# Fitting a minibinder to a BrnT family toxin

This site on a BrnT family toxin from Alphaproteobacteria mixes lysines and arginines with exposed aromatic rings and small helical side chains. A binder must accommodate charged groups, which are costly to strip of water, while covering the greasy surface beside them.

The target: MKIAFDPAKDASNIAKHGLSLGGFHGFDTDVVAIVDDRFDYGETRFQARGRINGIGYCVIYVETDEGVRVISVRRAHDKEMRRYE

The starting binder, 92 residues long: GEEEAEELRDFLVDALDFLETDEEKVEAFEEALKRFPDLSEEDVEKAIDQAFDAVEADIEAAEKGSEALKRRFRRRLRRLRRRWKRRLRRLR

Here is the predicted structure of the unmutated complex.
């Protein structure tokens, strides 16, 4: 599985959340991804919440032929994580 | 209720974070109002302010990233906050 990202989106994510998209290499455990149908993105985006070294994250991504392209990464608070665990 | 207002705020935060254009964000705001029809105008306005405050706080807390991008995001957020409040008053 290949994990890719757009450098422009990376710069935006760092400015907004202090996190680089290039630093995401997967969650510590398998997670259930859901289609994010709340918004019309013009493409199919998935939302996944999981933990990395005990810290919760929310990741938005698009599926590609070789893996995924990461769009956004942010921390997810414990209350948010409990809804999905 | 209070739980519904918190859900609205979280929906709005995600709209601000994950959509790209102001037009997309306005459409998401209108969708949010349809999903929470029982919240009063006062509760919706509070949720709007809380969502923008949270996104702006994330930008302020981010120790990395271009300062020019951060200024651009903050300017867009101020403009969009006013636009959402105007839209709320027209729809309610």
């Amino acid at each position: 599985m290949k994990i890719a990202f757009d450098p422009a989106k990376d710069a935006s994510n760092i400015a907004k959340h202090g996190l680089s998209l290039g630093g995401f290499h997967g969650f510590d455990t398998d997670v259930v991804a859901i289609v994010d149908d709340r918004f019309d993105y013009g493409e199919t985006r998935f939302q996944a919440r999981g933990r990395i070294n005990g810290i919760g994250y929310c990741v938005i991504y698009v599926e590609t032929d070789e893996g995924v392209r990461v769009i956004s990464v942010r921390r997810a608070h414990d209350k948010e994580m409990r809804r999905y665990e | 209720g209070e739980e519904e207002a918190e859900e609205l705020r979280d929906f709005l935060v995600d709209a601000l974070d994950f959509l790209e254009t102001d037009e997309e964000k306005v459409e998401a705001f209108e969708e949010a109002l349809k999903r929470f029809p029982d919240l009063s105008e006062e509760d919706v306005e509070k949720a709007i302010d809380q969502a923008f405050d949270a996104v702006e706080a994330d930008i302020e807390a981010a120790e990395k990233g271009s300062e020019a991008l951060k200024r651009r995001f903050r300017r867009r957020l101020r403009r969009l906050r006013r636009r959402w409040k105007r839209r709320l008053r027209r729809l309610r």

All structures and binding effects here are predictions and may be mistaken. Every swap is in the binder, and each step is compared with the running best.

## The acids of helix 1

Step 1 changes aspartate 14 to glutamate, and predicted affinity falls steeply. Asp14 lies against the toxin's Arg38 and Phe39, forming salt bridges with its Arg38 and Arg74. The swap keeps the charge and adds a methylene, yet the complex cannot be modelled confidently, so reach may matter in this setting.

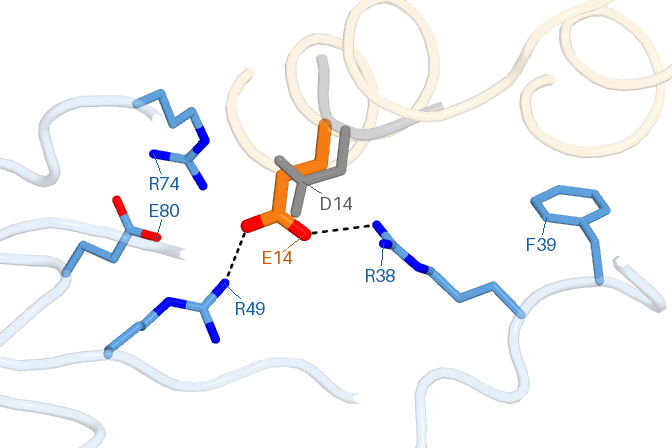
Aspartate 14 to glutamate near target Arg38, Phe39 and Arg74, with the old side chain gray, the new one orange and target residues blue. The close-ups each come from a single predicted structure, whose polar contacts are dashed; the text goes by what most predictions agree on, which may be fewer bonds.

Step 2 combines aspartate 10 to glutamate, aspartate 14 to glutamate and, in helix 3, isoleucine 59 to leucine. Predicted affinity is again far lower. Asp10 had paired with the toxin's Arg83, while Ile59 grazed its Ala15 and Lys16. No reliable pose emerges, so the added swaps do not rescue Glu14.

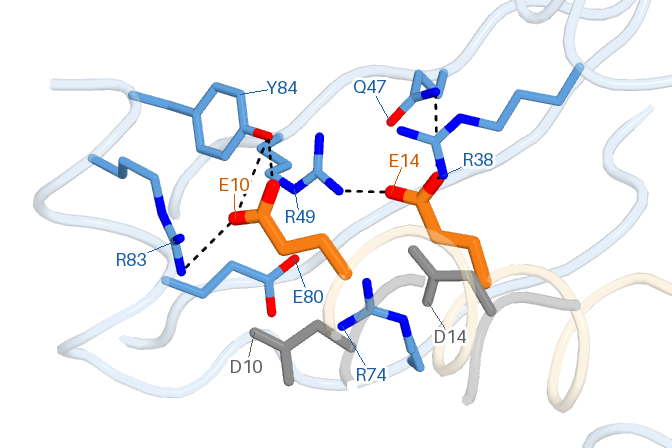
Aspartates 10 and 14 to glutamate, with target Arg38, Arg74 and Arg83.

With glutamate 6 to arginine in step 3, predicted affinity falls sharply. Glu6 forms a salt bridge with the toxin's Lys79. Reversing the charge probably turns attraction into repulsion, though the resulting model is too uncertain to show it.

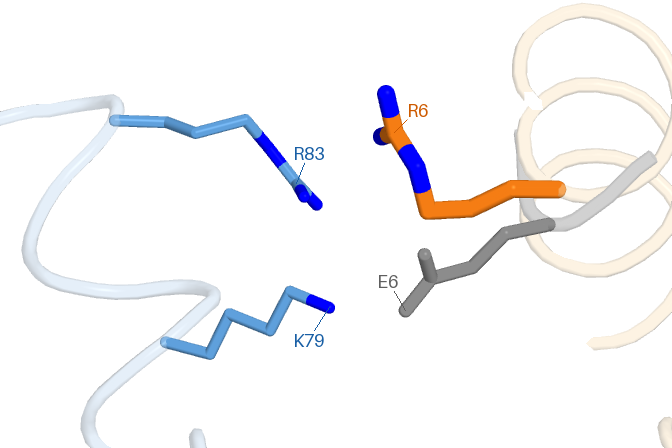
Glutamate 6 to arginine, with target Lys79 and Arg83.

## The end of helix 1 and its surroundings

Step 4 takes phenylalanine 18 to serine, leucine 19 to alanine in the following loop, and aspartate 58 to tyrosine in helix 3. Predicted affinity is much lower. Phe18 had covered the toxin's Tyr41, Ile60 and Ser72, and Leu19 its Phe39 and Tyr41; Asp58 only brushed its Lys16 and His17. Lost hydrophobic surface is a plausible cause, but there is no dependable pose and the swaps cannot be separated.

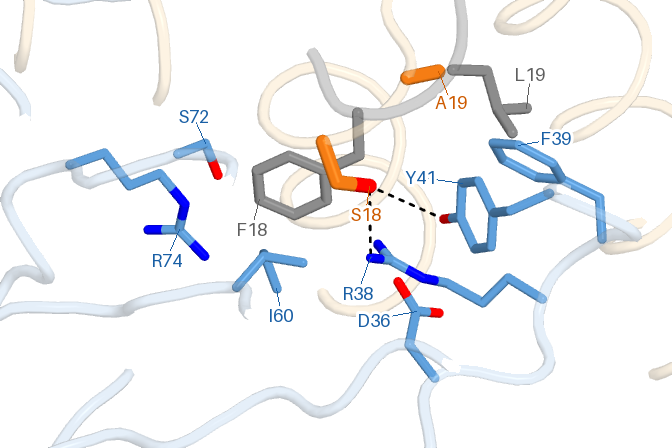
Phenylalanine 18 to serine and leucine 19 to alanine, with target Phe39, Tyr41 and Ile60.

Step 5 brings aspartate 10 to glutamate, phenylalanine 18 to leucine and isoleucine 59 to leucine. Predicted affinity rises greatly, and this becomes the running best. Glu10 keeps the bridge to target Arg83. Leu18 still meets target Tyr41 and Ile60, giving up the Ser72 contact and a backbone hydrogen bond to Arg45.

Leu59 now rests against the toxin's Lys16. The binder's unchanged Asp17 gains a salt bridge and backbone hydrogen bond with that lysine, and a hydrogen bond to target His17, while Asp14 lets go of target Arg74. The smaller residue at 18 may let the helix settle differently, but this step cannot apportion credit.

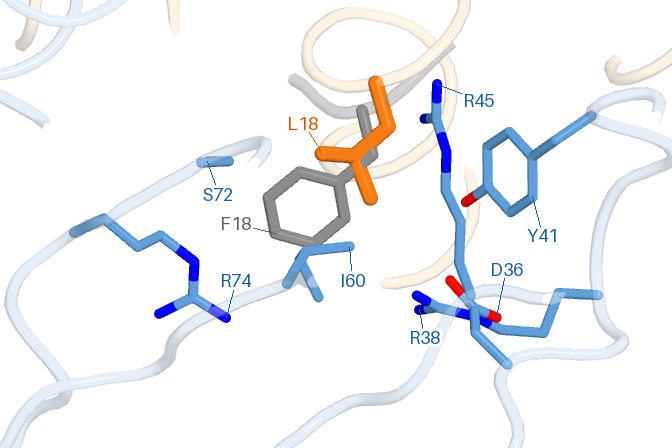
Phenylalanine 18 to leucine, with target Tyr41, Arg45, Ile60 and Ser72.

Step 6, aspartate 17 to histidine, leaves predicted affinity far lower. The backbone hydrogen bond to target Lys16 survives, but the salt bridge disappears, and the hydrogen bond to target His17 becomes a simple packing contact. A largely neutral ring seems a poor substitute for the carboxylate.

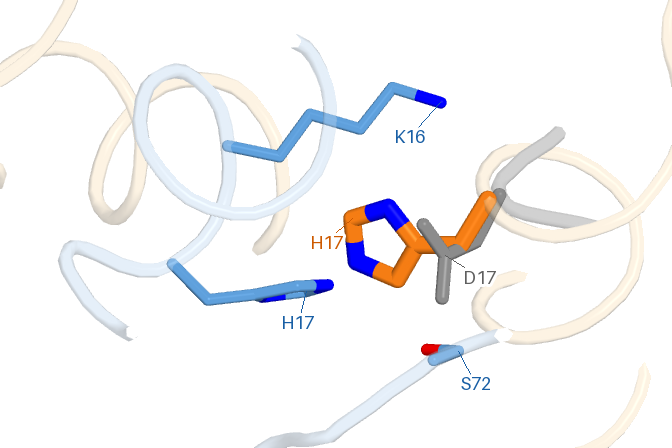
Aspartate 17 to histidine, with target Lys16 and His17.

Step 7 makes aspartate 14 to tyrosine, alanine 15 to tyrosine and, in helix 4, lysine 70 to phenylalanine. Predicted affinity falls heavily, and the binder's placement becomes uncertain. Asp14 had bridged to target Arg38, binder Ala15 had touched target Phe39, and Lys70 had touched target Ala15. Lost charge and crowding are both possible explanations.

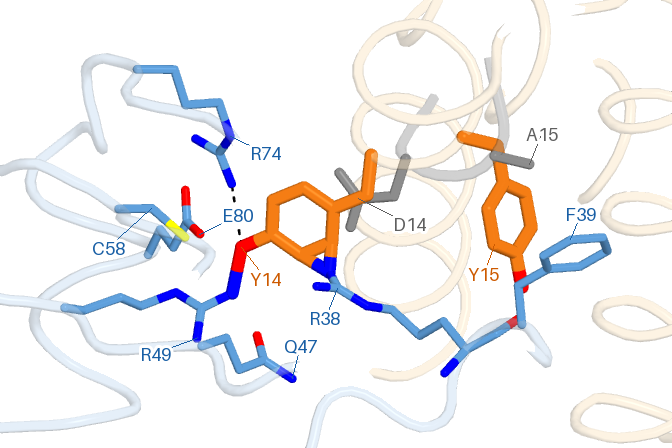
Aspartate 14 and alanine 15 to tyrosine, with target Arg38, Phe39 and Arg74.

## Helices 4 and 2

For phenylalanine 73 to tryptophan, step 8, predicted affinity is about the same. Phe73, in helix 4, spans the toxin's Ser12, Ala15 and Lys16, whereas tryptophan keeps only Lys16. The larger ring seems tolerated without benefit, and the running best stands.

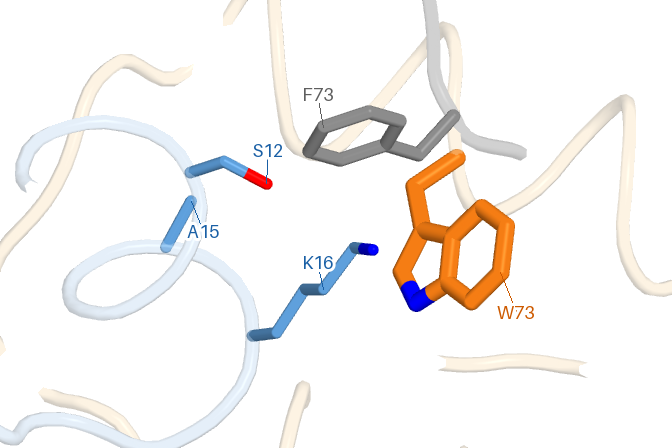
Phenylalanine 73 to tryptophan, with target Ser12, Ala15 and Lys16.

Step 9 joins leucine 59 to isoleucine, glycine 65 to phenylalanine in a loop, and leucine 69 to glutamate in helix 4. Predicted affinity is much lower. Ile59 gives up target Lys16, and although Phe65 reaches target Ala15, Glu69 abandons the leucine's contacts with target Ala11 and Ala15. The binder's Lys70 and Phe73 also leave that Ala15, and Phe73 leaves target Ser12.

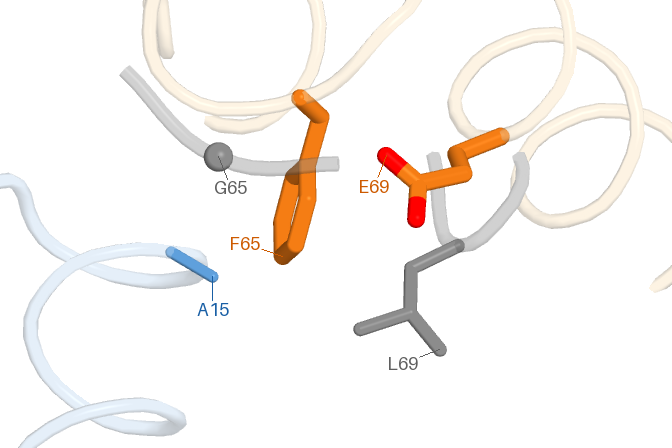
Leucine 69 to glutamate and glycine 65 to phenylalanine near target Ala15, with the old binder overlaid on the new pose.

Predicted affinity is essentially unchanged by alanine 28 to valine in step 10. Either side chain touches the toxin's Phe39 from helix 2, but with valine the binder's Leu19 loses target Tyr41. The extra bulk brings no evident gain, so alanine stays.

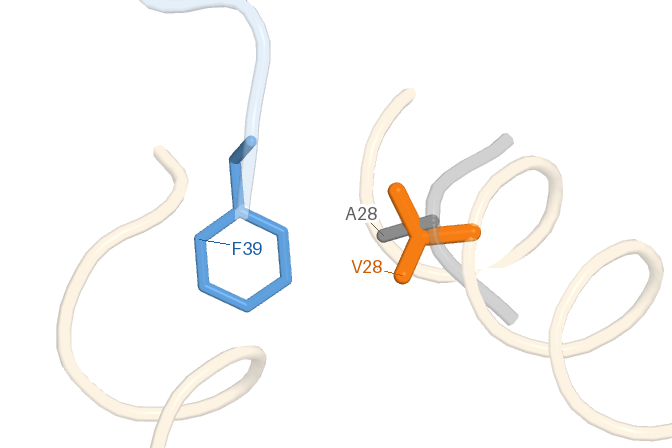
Alanine 28 to valine, with target Phe39.

Step 11 makes leucine 69 to glutamate alone, and predicted affinity falls a long way. Helix 4 sheds the same contacts as in step 9, so this swap suffices for that damage. In both steps, binder Glu7 gains a salt bridge to target Arg83 and binder Arg35 a hydrogen bond to the target's Asp37 backbone, without making up the loss. The toxin's alanines offer a carboxylate no partner, which probably explains the retreat.

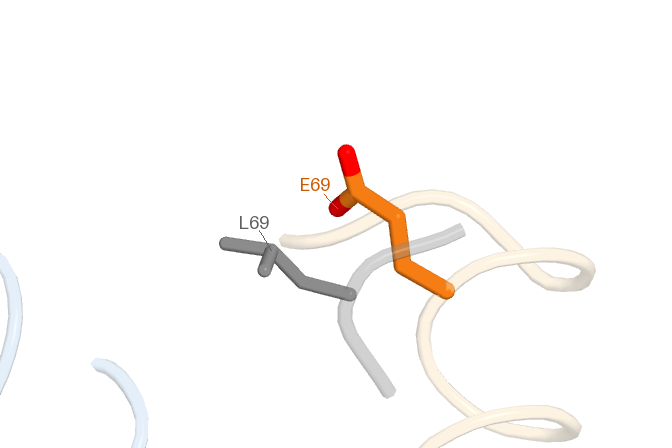
Leucine 69 to glutamate, with the old binder overlaid on the new pose and no target residue near enough to draw.

## Around the toxin's Arg38, Phe39 and Tyr41

Step 12 changes phenylalanine 11 to tryptophan in helix 1, arginine 35 to alanine in helix 2, and glycine 65 to alanine. Predicted affinity is far lower. Trp11 retains target Arg38 and Phe39, while positions 35 and 65 had only marginal contact. Yet helix 4 loosens from the toxin's Ala11, Ser12 and Ala15, and the local contacts do not reveal which swap is responsible.

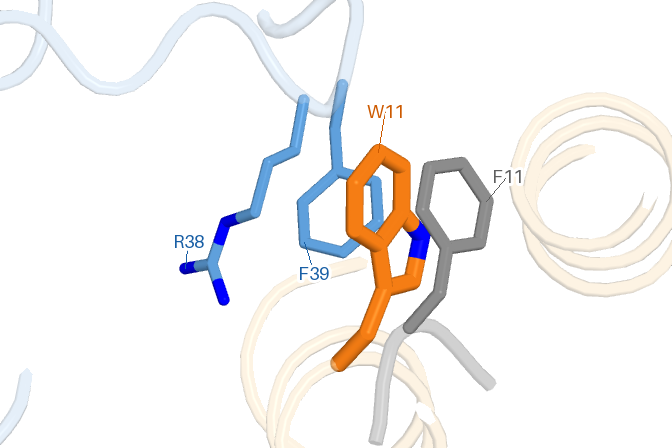
Phenylalanine 11 to tryptophan, with target Arg38 and Phe39.

In step 13, glutamate 6 to alanine, leucine 18 to phenylalanine and glutamate 20 to glycine together give much lower predicted affinity. The acids that bridged to target Lys79 and Lys9 are gone, and the bulkier ring returns where leucine met target Tyr41 and Ile60. Any of these could matter, and no trustworthy pose helps to decide.

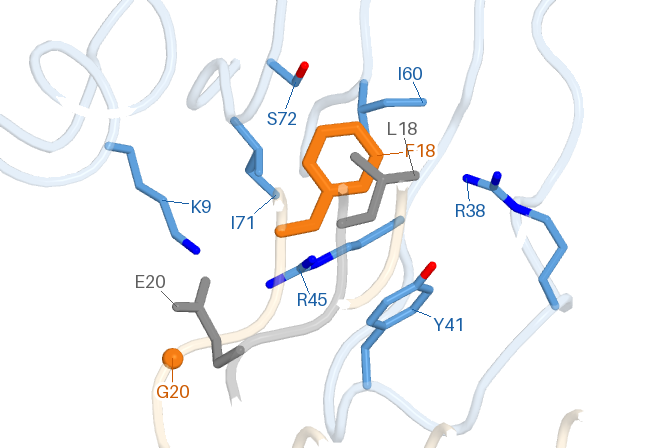
Leucine 18 to phenylalanine and glutamate 20 to glycine, with target Lys9, Tyr41 and Ile60.

Step 14 makes aspartate 14 to glutamate on the current background. Predicted affinity is higher, and the swap joins the running best. Glu14 keeps the contacts with target Arg38 and Phe39 and restores the salt bridge to Arg74, despite approaching the like-charged target Glu80. This design differs from that of step 2 only in having Leu18 for Phe18. Leucine therefore makes the difference between them, perhaps by seating the helix where the longer acid fits.

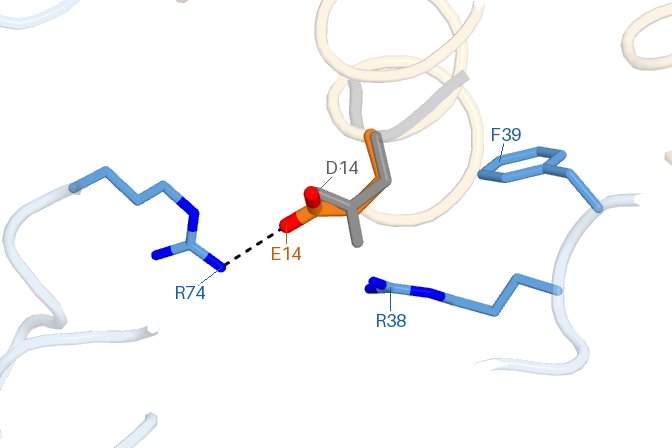
Aspartate 14 to glutamate, with target Arg38, Phe39 and Arg74.

Step 15 combines glutamate 6 to glutamine, phenylalanine 11 to aspartate and glycine 65 to lysine. Predicted affinity falls sharply, with no credible docking. Glutamine lacks the charge that paired with target Lys79, aspartate cannot cover target Arg38 and Phe39 as a ring does, and lysine adds bulk near target Ile14 and Ala15. Their separate effects are unknown.

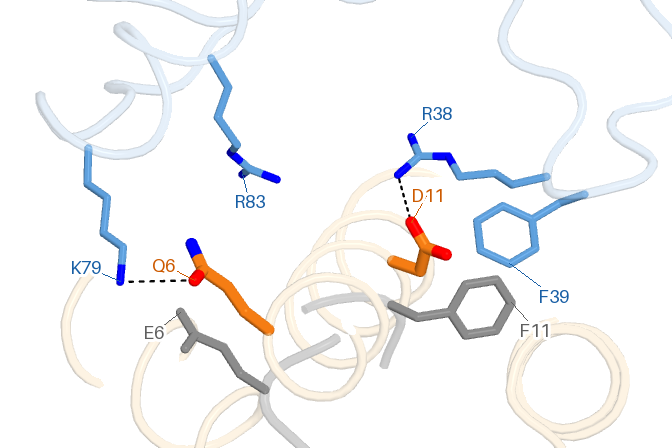
Phenylalanine 11 to aspartate and glutamate 6 to glutamine, with target Arg38, Phe39 and Lys79.

## The binder's loops

Step 16 takes leucine 19 to methionine, glutamate 20 to aspartate and lysine 64 to tyrosine. Predicted affinity is far lower. Leu19 had rested on target Phe39 and Tyr41, Glu20 had paired with target Lys9, and Lys64 had skimmed target Ile14, Ala15 and Gly18. The first two swaps preserve chemistry, so shape or reach may matter, but the tyrosine and an unreliable model leave the cause open.

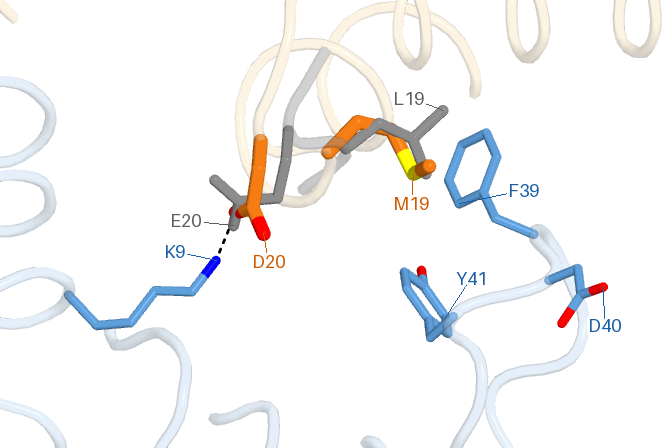
Leucine 19 to methionine and glutamate 20 to aspartate, with target Lys9, Phe39 and Tyr41.

With glutamate 10 to aspartate, leucine 19 to valine and glutamate 20 to valine in step 17, predicted affinity falls steeply. The side chains facing target Arg83 and the Phe39 and Tyr41 rings are shortened, and target Lys9 loses its acid. These changes may compound, though the pose is too doubtful to tell.

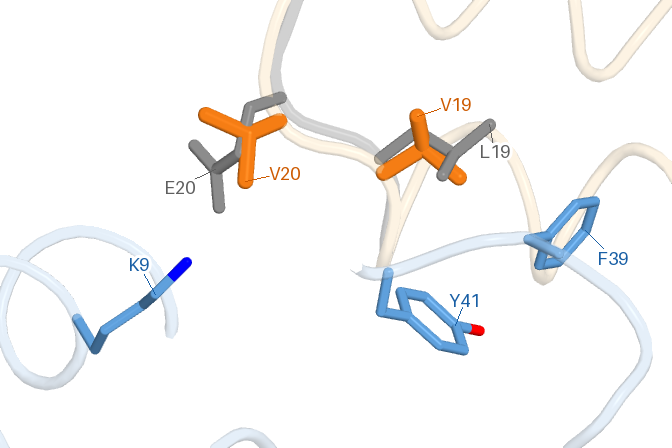
Leucine 19 and glutamate 20 to valine, with target Lys9, Phe39 and Tyr41.

## What the toxin's surface asks of a binder

The best design comes from step 14 and carries Glu10, Glu14, Leu18 and Leu59. Its modelled interface is confident, and its predicted affinity is far higher than at the start.

Its sequence: GEEEAEELREFLVEALDLLETDEEKVEAFEEALKRFPDLSEEDVEKAIDQAFDAVEADLEAAEKGSEALKRRFRRRLRRLRRRWKRRLRRLR

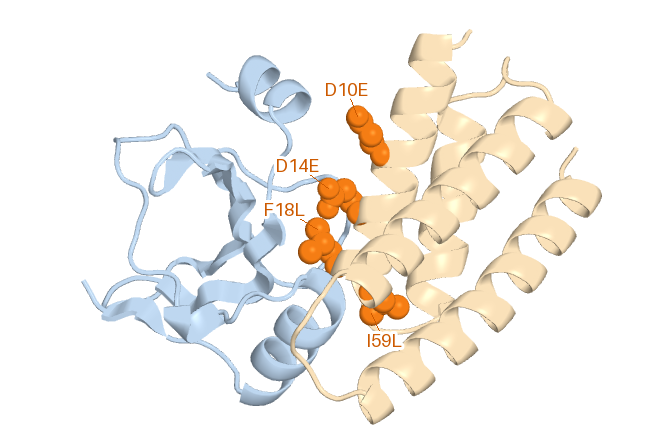
The final complex, with the target pale blue, the binder pale orange and side chains that differ from the start as orange spheres.

The predictions favor acids along helix 1 and the following loop: Glu6 for the toxin's Lys79, Glu10 for Arg83, Glu14 for Arg38 and Arg74, Asp17 for Lys16 and His17, and Glu20 for Lys9. Single swaps support positions 6, 14 and 17, with Glu14 helping only in the design that has Leu18.

They also favor moderately sized hydrophobic side chains. The binder's Phe11, Ala15, Leu19 and Ala28 surround target Phe39, and Leu18 covers target Tyr41 and Ile60. Binder Leu59, Leu69 and Phe73 lie along the toxin's helix from Ala11 to Lys16. Evidence for several of these comes only from combined swaps, and extra bulk at 28 or 73 gains nothing. The clearest things to avoid are a positive charge at 6, loss of the acid at 17, and an acid at 69 facing the toxin's alanines.